The starting design is a 63-residue minibinder modelled against a largely helical patch of a DUF19 domain-containing protein from an unclassified Halobacteriovorax.

Target sequence: MKILSLLTILFTLNATAGCLEDQTNCDYEFQGCVNFAIQMPYEKDISSMLYRCQEKYLTVITYEQCMSVAEEMIFMRDKNKARAICGTQFGGAFNFDQCLAHAEAQAYTEDITRLGLECFEKQKETITLAQCSQVAALMHFIKDKNYINRYCFEKHF

Starting binder sequence: QVVIPPNSLLGNILQNPGKVSPEARRAARRYKRALERARTPEERERIRMEANDELMQILLQDQ

Binder helix 3 runs across target Ile142 and Lys145 toward Ser133, Ala130 and Leu129. Binder helix 1 and its flanking loops cover target Asn149, Arg150, Phe153 and Phe157, and binder Leu59 reaches the same aromatic rings from helix 3. All structures, and every gain, loss or retention of binding, are computed rather than measured. Each trial makes swaps in the parent, the best binder up to that point.

In trial 1, N52V is predicted to benefit binding. Asn52, in binder helix 3, lies against target Lys145 and hydrogen-bonds to Asn146 and Asn149. Valine keeps only the Lys145 contact, and the binder also loses Asp53's salt bridge to target Lys145 and Leu59's contact with target Phe153. These losses do not explain the gain, though a small nonpolar group may be cheaper to bury than an amide. N52V is carried forward.

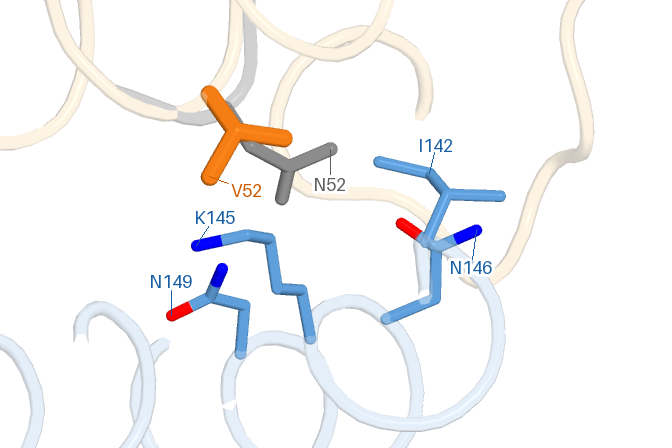
N52V beside target Ile142, Lys145, Asn146 and Asn149, with the old side chain gray, the new one orange and target residues blue. The close-ups each come from a single predicted structure, whose polar contacts are dashed; the description keeps to bonds found in a majority of the models.

Trial 2, K19L, is a large predicted regression from the parent. Binder Lys19 rests on target Phe157 from the loop after helix 1, whereas the leucine variant cannot be placed reliably. Lysine may suit this position because it offers the ring a hydrocarbon stem while keeping a charged tip in water. Lys19 stays.

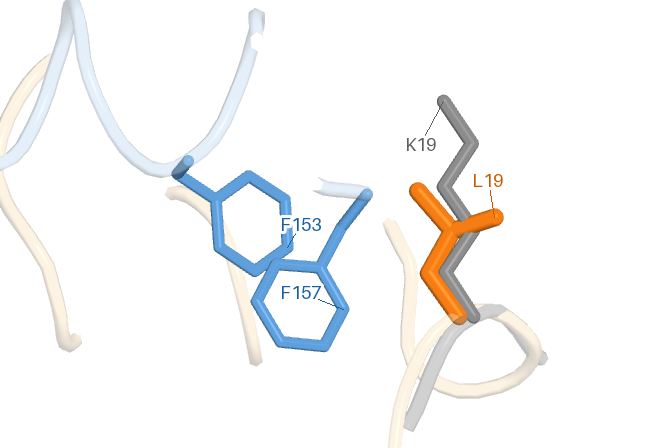
K19L laid onto the parent's pose, near target Phe153 and Phe157.

As far as modelled binding goes, L9Y in trial 3 is strongly detrimental. Leu9, in binder helix 1, sits against target Phe153, and with tyrosine no dependable complex emerges. The site may have trouble accommodating a ring tipped with a polar hydroxyl. The swap is dropped.

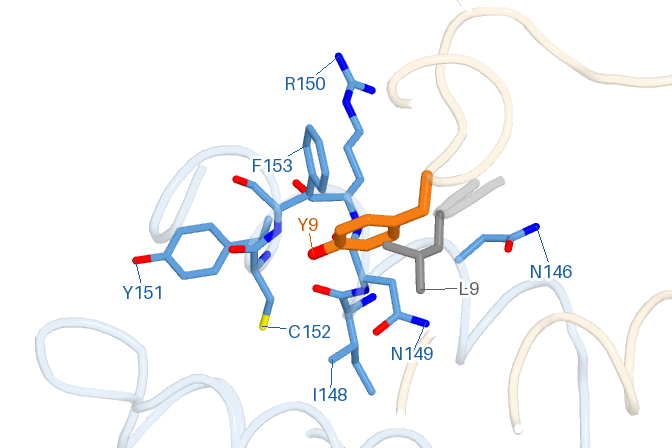
L9Y overlaid on the parent's pose, among target residues including Asn149, Arg150 and Phe153.

In trial 4, K19V makes for a much worse predicted binder. Replacing the lysine that meets target Phe157 again leaves the binding arrangement uncertain. Valine and leucine fare alike, suggesting that hydrophobicity cannot substitute for lysine's reach or charge. The parent is unchanged.

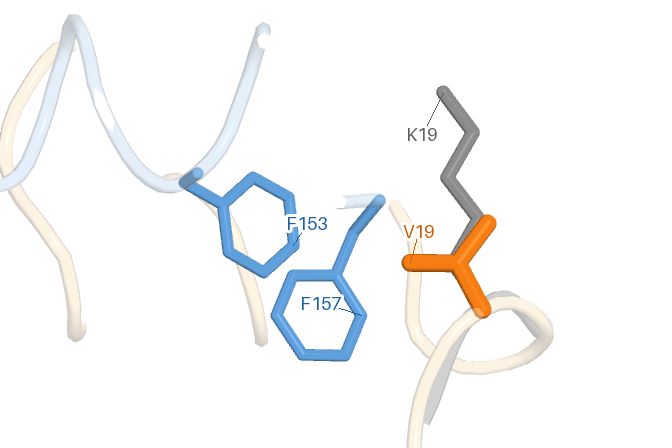
K19V superimposed on the parent's pose, with target Phe153 and Phe157.

The computed effect of L59V in trial 5 is sharply reduced target engagement. In this parent binder Leu59 touches target Phe157, while the variant has no well-defined placement. Valine is shorter and less favorable in helices, and either property could matter. Leu59 is retained.

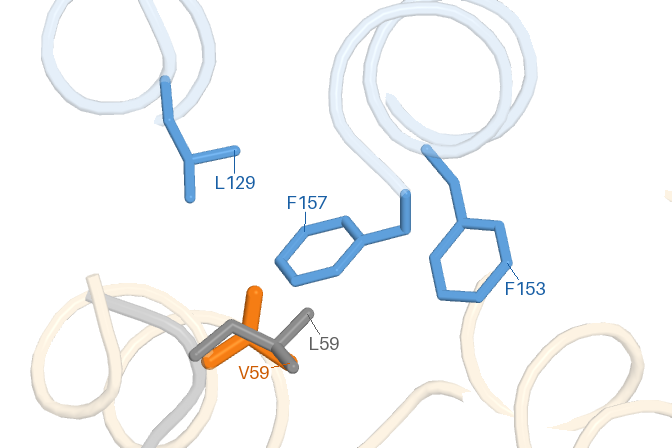
L59V with target Leu129, Phe153 and Phe157.

Applied to the parent in trial 6, Q15K is predicted to be roughly neutral. Neither side chain at this helix 1 position makes lasting contact with the target, which probably accounts for the tolerance. A hydrogen bond appears between binder Asn7 and target Arg150 without evident benefit, and the swap is not kept.

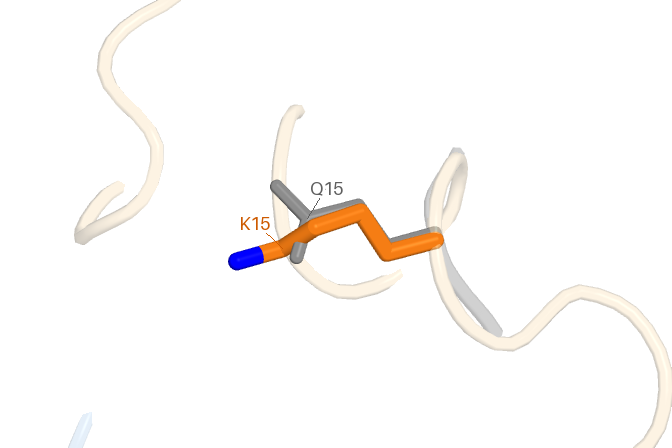
Q15K, with no target residue near enough to be drawn.

In trial 7, L9H+L60F is predicted to be very harmful to binding. The parent sets Leu9 against target Phe153 and Leu60 against target Leu129 and Ala130, but the variant finds no convincing pose. Histidine's polarity or phenylalanine's bulk could be responsible, and the trial cannot separate them. Both are discarded.

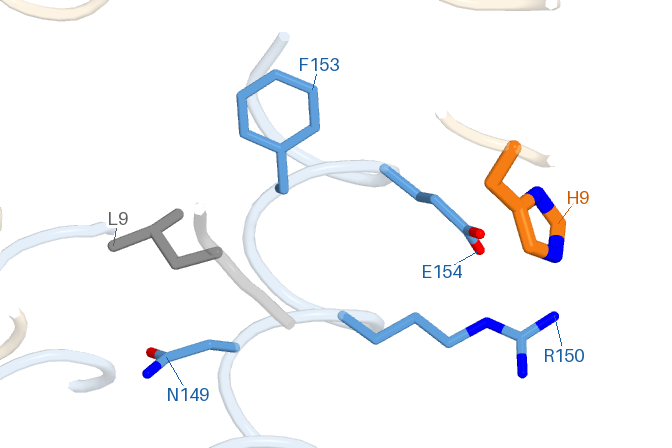
L9H laid onto the parent's pose, near target Asn149, Arg150, Phe153 and Glu154.

Trial 8, R48E, is a predicted improvement on the parent. Both arginine and glutamate lean on target Ile142 from binder helix 3, so the contacts offer no explanation. Because this target face carries Lys145 and Arg150, replacing a positive binder charge may relieve repulsion. R48E joins N52V in the parent.

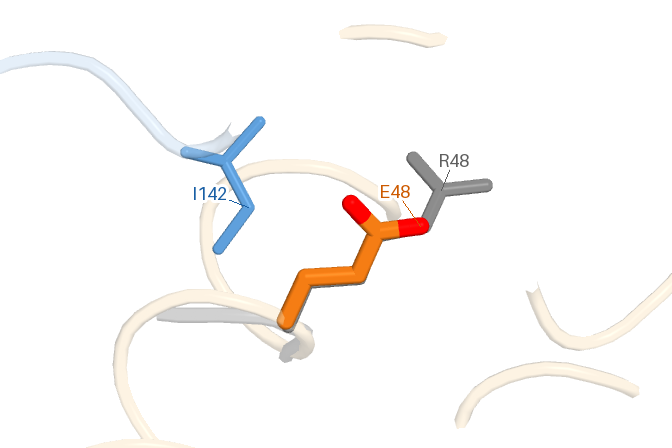
R48E beside target Ile142.

For computed binding, S8Y in trial 9 is highly detrimental. Ser8, in the loop before binder helix 1, only grazes target Asn146. Tyrosine lies against target Asn146 and Arg150 and adds a backbone hydrogen bond with the former, while binder Val52 gains contact with target Ile142. The richer contacts leave the loss unexplained and show that touching more of the target is no guarantee of improvement. Ser8 stays.

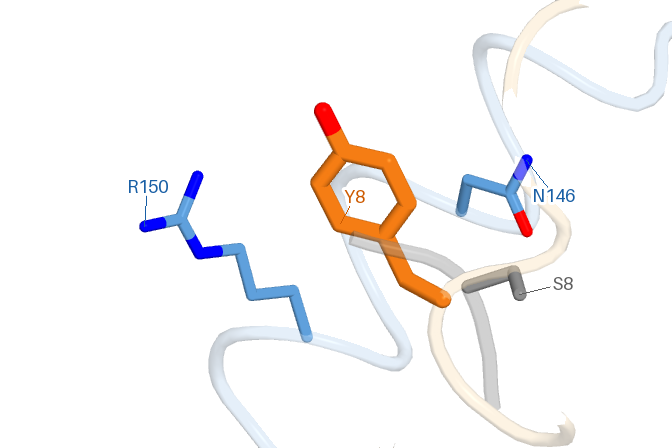
S8Y with target Asn146 and Arg150.

In trial 10, L59N is expected to make a far poorer binder. Binder Leu59 contacts both target Phe153 and Phe157 in the present parent, and with asparagine the complex is no longer modelled with confidence. An amide of broadly similar size is presumably a poor partner for these nonpolar rings. The swap is rejected.

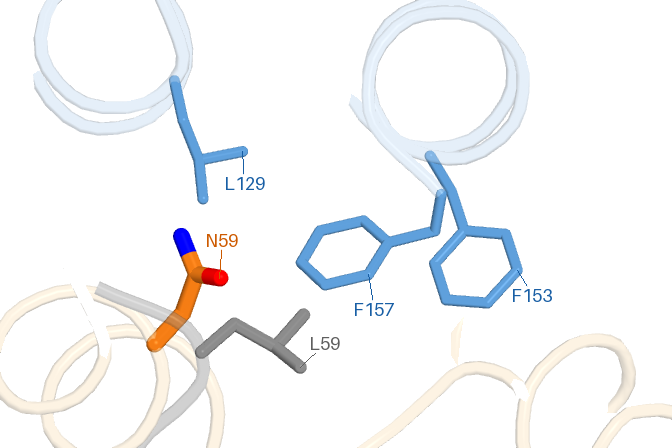
L59N overlaid on the parent's pose, with target Leu129, Phe153 and Phe157.

With M49E+L59I in trial 11, predicted target engagement falls far below the parent's. Binder Met49 nestles against target Ile142 and Lys145, whereas glutamate merely brushes them and His140. Binder Ile59 keeps target Phe157 but exchanges Phe153 for Leu129. Either change in packing could contribute, and neither swap is kept.

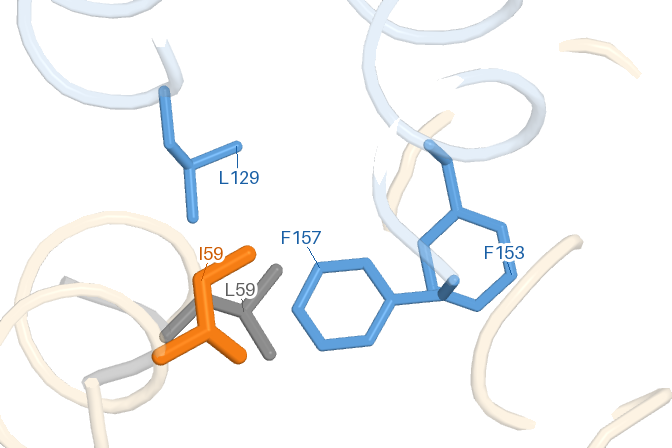
L59I beside target Leu129, Phe153 and Phe157.

Applied in trial 12, L60Q strongly disfavors modelled binding. Leu60, late in binder helix 3, covers target Leu129 and Ala130, while glutamine retains only Ala130. A new contact between binder Met56 and target Asn149 does not compensate. The Leu129 patch appears to need a nonpolar partner, and Leu60 remains.

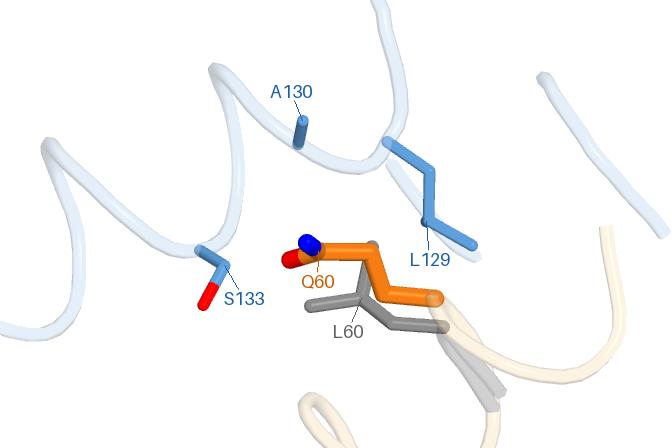
L60Q with target Leu129, Ala130 and Ser133.

In trial 13, L59F is predicted to harm binding severely. Phenylalanine meets target Phe153 and Phe157 just as leucine does, so the contact partners do not account for the loss. Taken with the valine result, this suggests that binder position 59 is sensitive to shape as well as hydrophobicity. The parent stands.

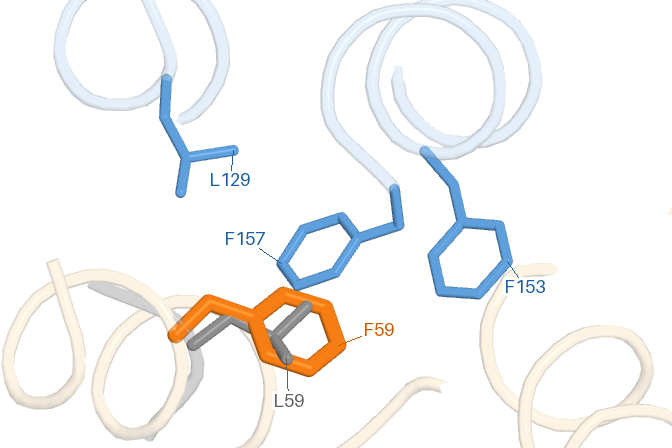
L59F near target Leu129, Phe153 and Phe157.

Trial 14, P5D+N12L, marks a computed improvement on the parent. In the binder's first loop, Pro5 has no persistent target contact, whereas aspartate hydrogen-bonds to target Asn146. In helix 1, Leu12 keeps the asparagine's contact with target Phe153 and extends to Arg150, which also gains a hydrogen bond with binder Asn7. Added polar pairing and better nonpolar coverage are both plausible causes, but neither swap is tested alone. Both are carried forward.

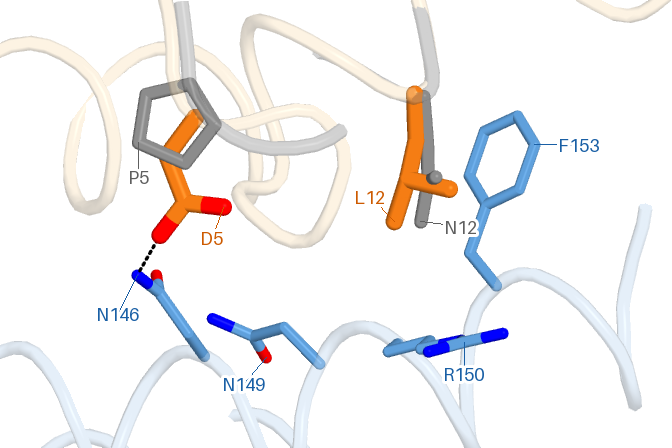
P5D+N12L with target Asn146, Asn149, Arg150 and Phe153.

As far as predicted binding goes, V20D+L59Y in trial 15 is very detrimental. Binder Val20, in a loop, and Leu59 both bear on target Phe153, with Leu59 also reaching Phe157. The variant yields no trustworthy arrangement. A charge beside the aromatic patch, an oversized ring at position 59, or both may be at fault. Neither is retained.

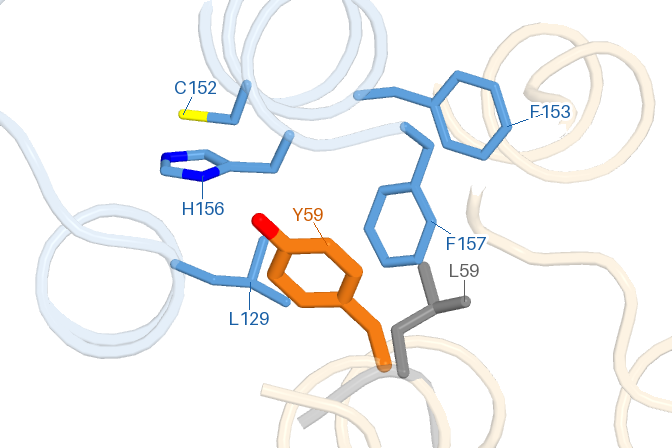
L59Y laid onto the parent's pose, near target residues including Leu129, Phe153, His156 and Phe157.

In trial 16, L9F leaves predicted binding essentially unchanged. Phenylalanine preserves leucine's contacts with target Asn149 and Phe153 and adds a backbone hydrogen bond with Asn146. Elsewhere, binder Asn7 gains a backbone hydrogen bond with target Arg150, binder Ile13 meets target Phe153, and binder Asp53 regains its salt bridge to target Lys145, while binder Asp5 loses its bond to target Asn146. A nonpolar ring thus seems acceptable, implicating tyrosine's hydroxyl in trial 3, although the parents differ. Leu9 is kept.

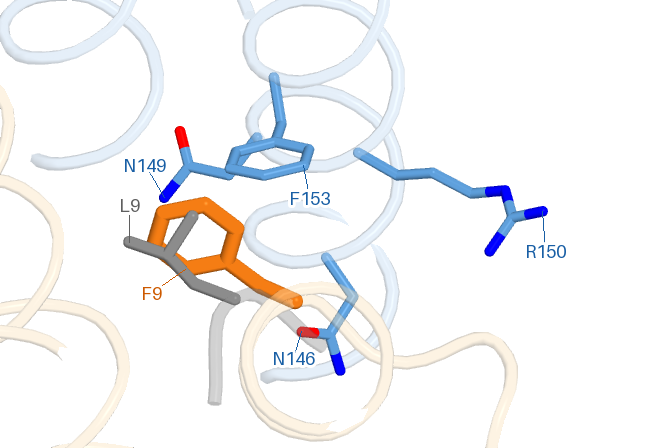
L9F beside target Asn146, Asn149, Arg150 and Phe153.

With E48V+Q57S in trial 17, computed target engagement is comparable to the parent's. Binder Glu48 now only skims target Ile142, and valine settles against it. Further along helix 3, serine gives up Gln57's faint contact with target Ser133. Unless the swaps offset each other, the gain in trial 8 may owe more to removing arginine than to adding an acid. The pair is not adopted.

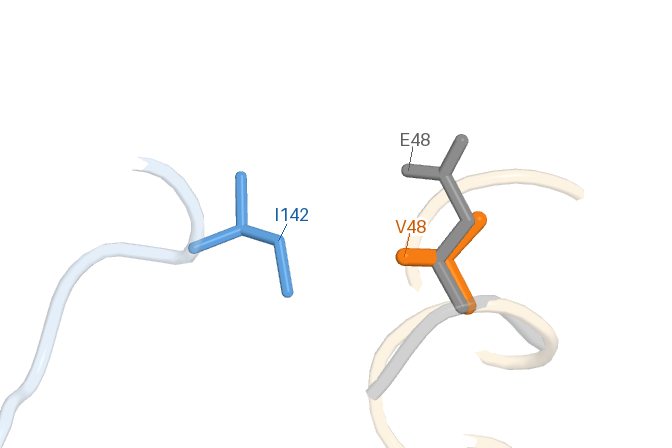
E48V beside target Ile142.

Applied to the parent in trial 18, L9R is predicted to disfavor binding heavily. Binder Leu9 lies against target Asn149 and Phe153, and the arginine variant cannot be positioned with any certainty. Burying a charge here is probably costly, consistent with a site that accepts leucine and phenylalanine but not tyrosine. The swap is discarded.

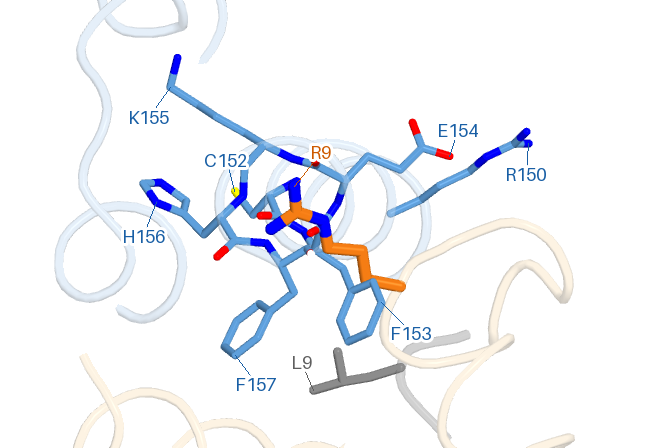
L9R overlaid on the parent's pose, among target residues including Arg150, Phe153 and Phe157.

The best design overall is that of trial 14, which carries P5D+N12L+R48E+N52V. It is predicted to bind far better than the starting design, and its interface is modelled with confidence.

Final binder sequence: QVVIDPNSLLGLILQNPGKVSPEARRAARRYKRALERARTPEERERIEMEAVDELMQILLQDQ

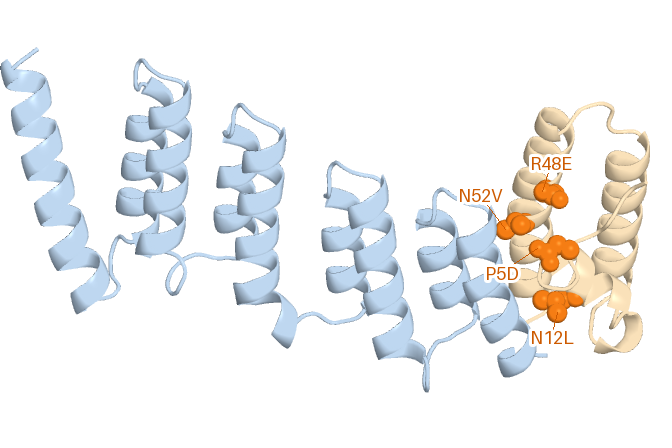
The whole final complex, with the target pale blue, the binder pale orange and side chains that differ from the start as orange spheres.

The predictions favor a binder that surrounds target Phe153 and Phe157 with well-fitted nonpolar side chains, here Leu9, Leu12, Val20 and Leu59, supported by Asn16 and Lys19. Binder position 9 accepts leucine or phenylalanine, position 59 prefers leucine to every alternative tried singly, and position 19 prefers lysine to leucine or valine. Along helix 3, the favored design keeps Met49 on target Ile142 and Lys145, a small nonpolar Val52 on target Lys145, and Met56 and Leu60 over target Leu129, although Met56 is never varied.

At the polar edge, the predictions favor replacing binder Arg48 and pairing binder Asp5 and Asn7 with target Asn146 and Arg150, with the caveat that the benefit of Asp5 is seen only alongside Leu12. They disfavor polar or charged groups at binder position 9, amides at positions 59 and 60, a smaller or larger hydrophobe at position 59, and tyrosine in place of the small Ser8.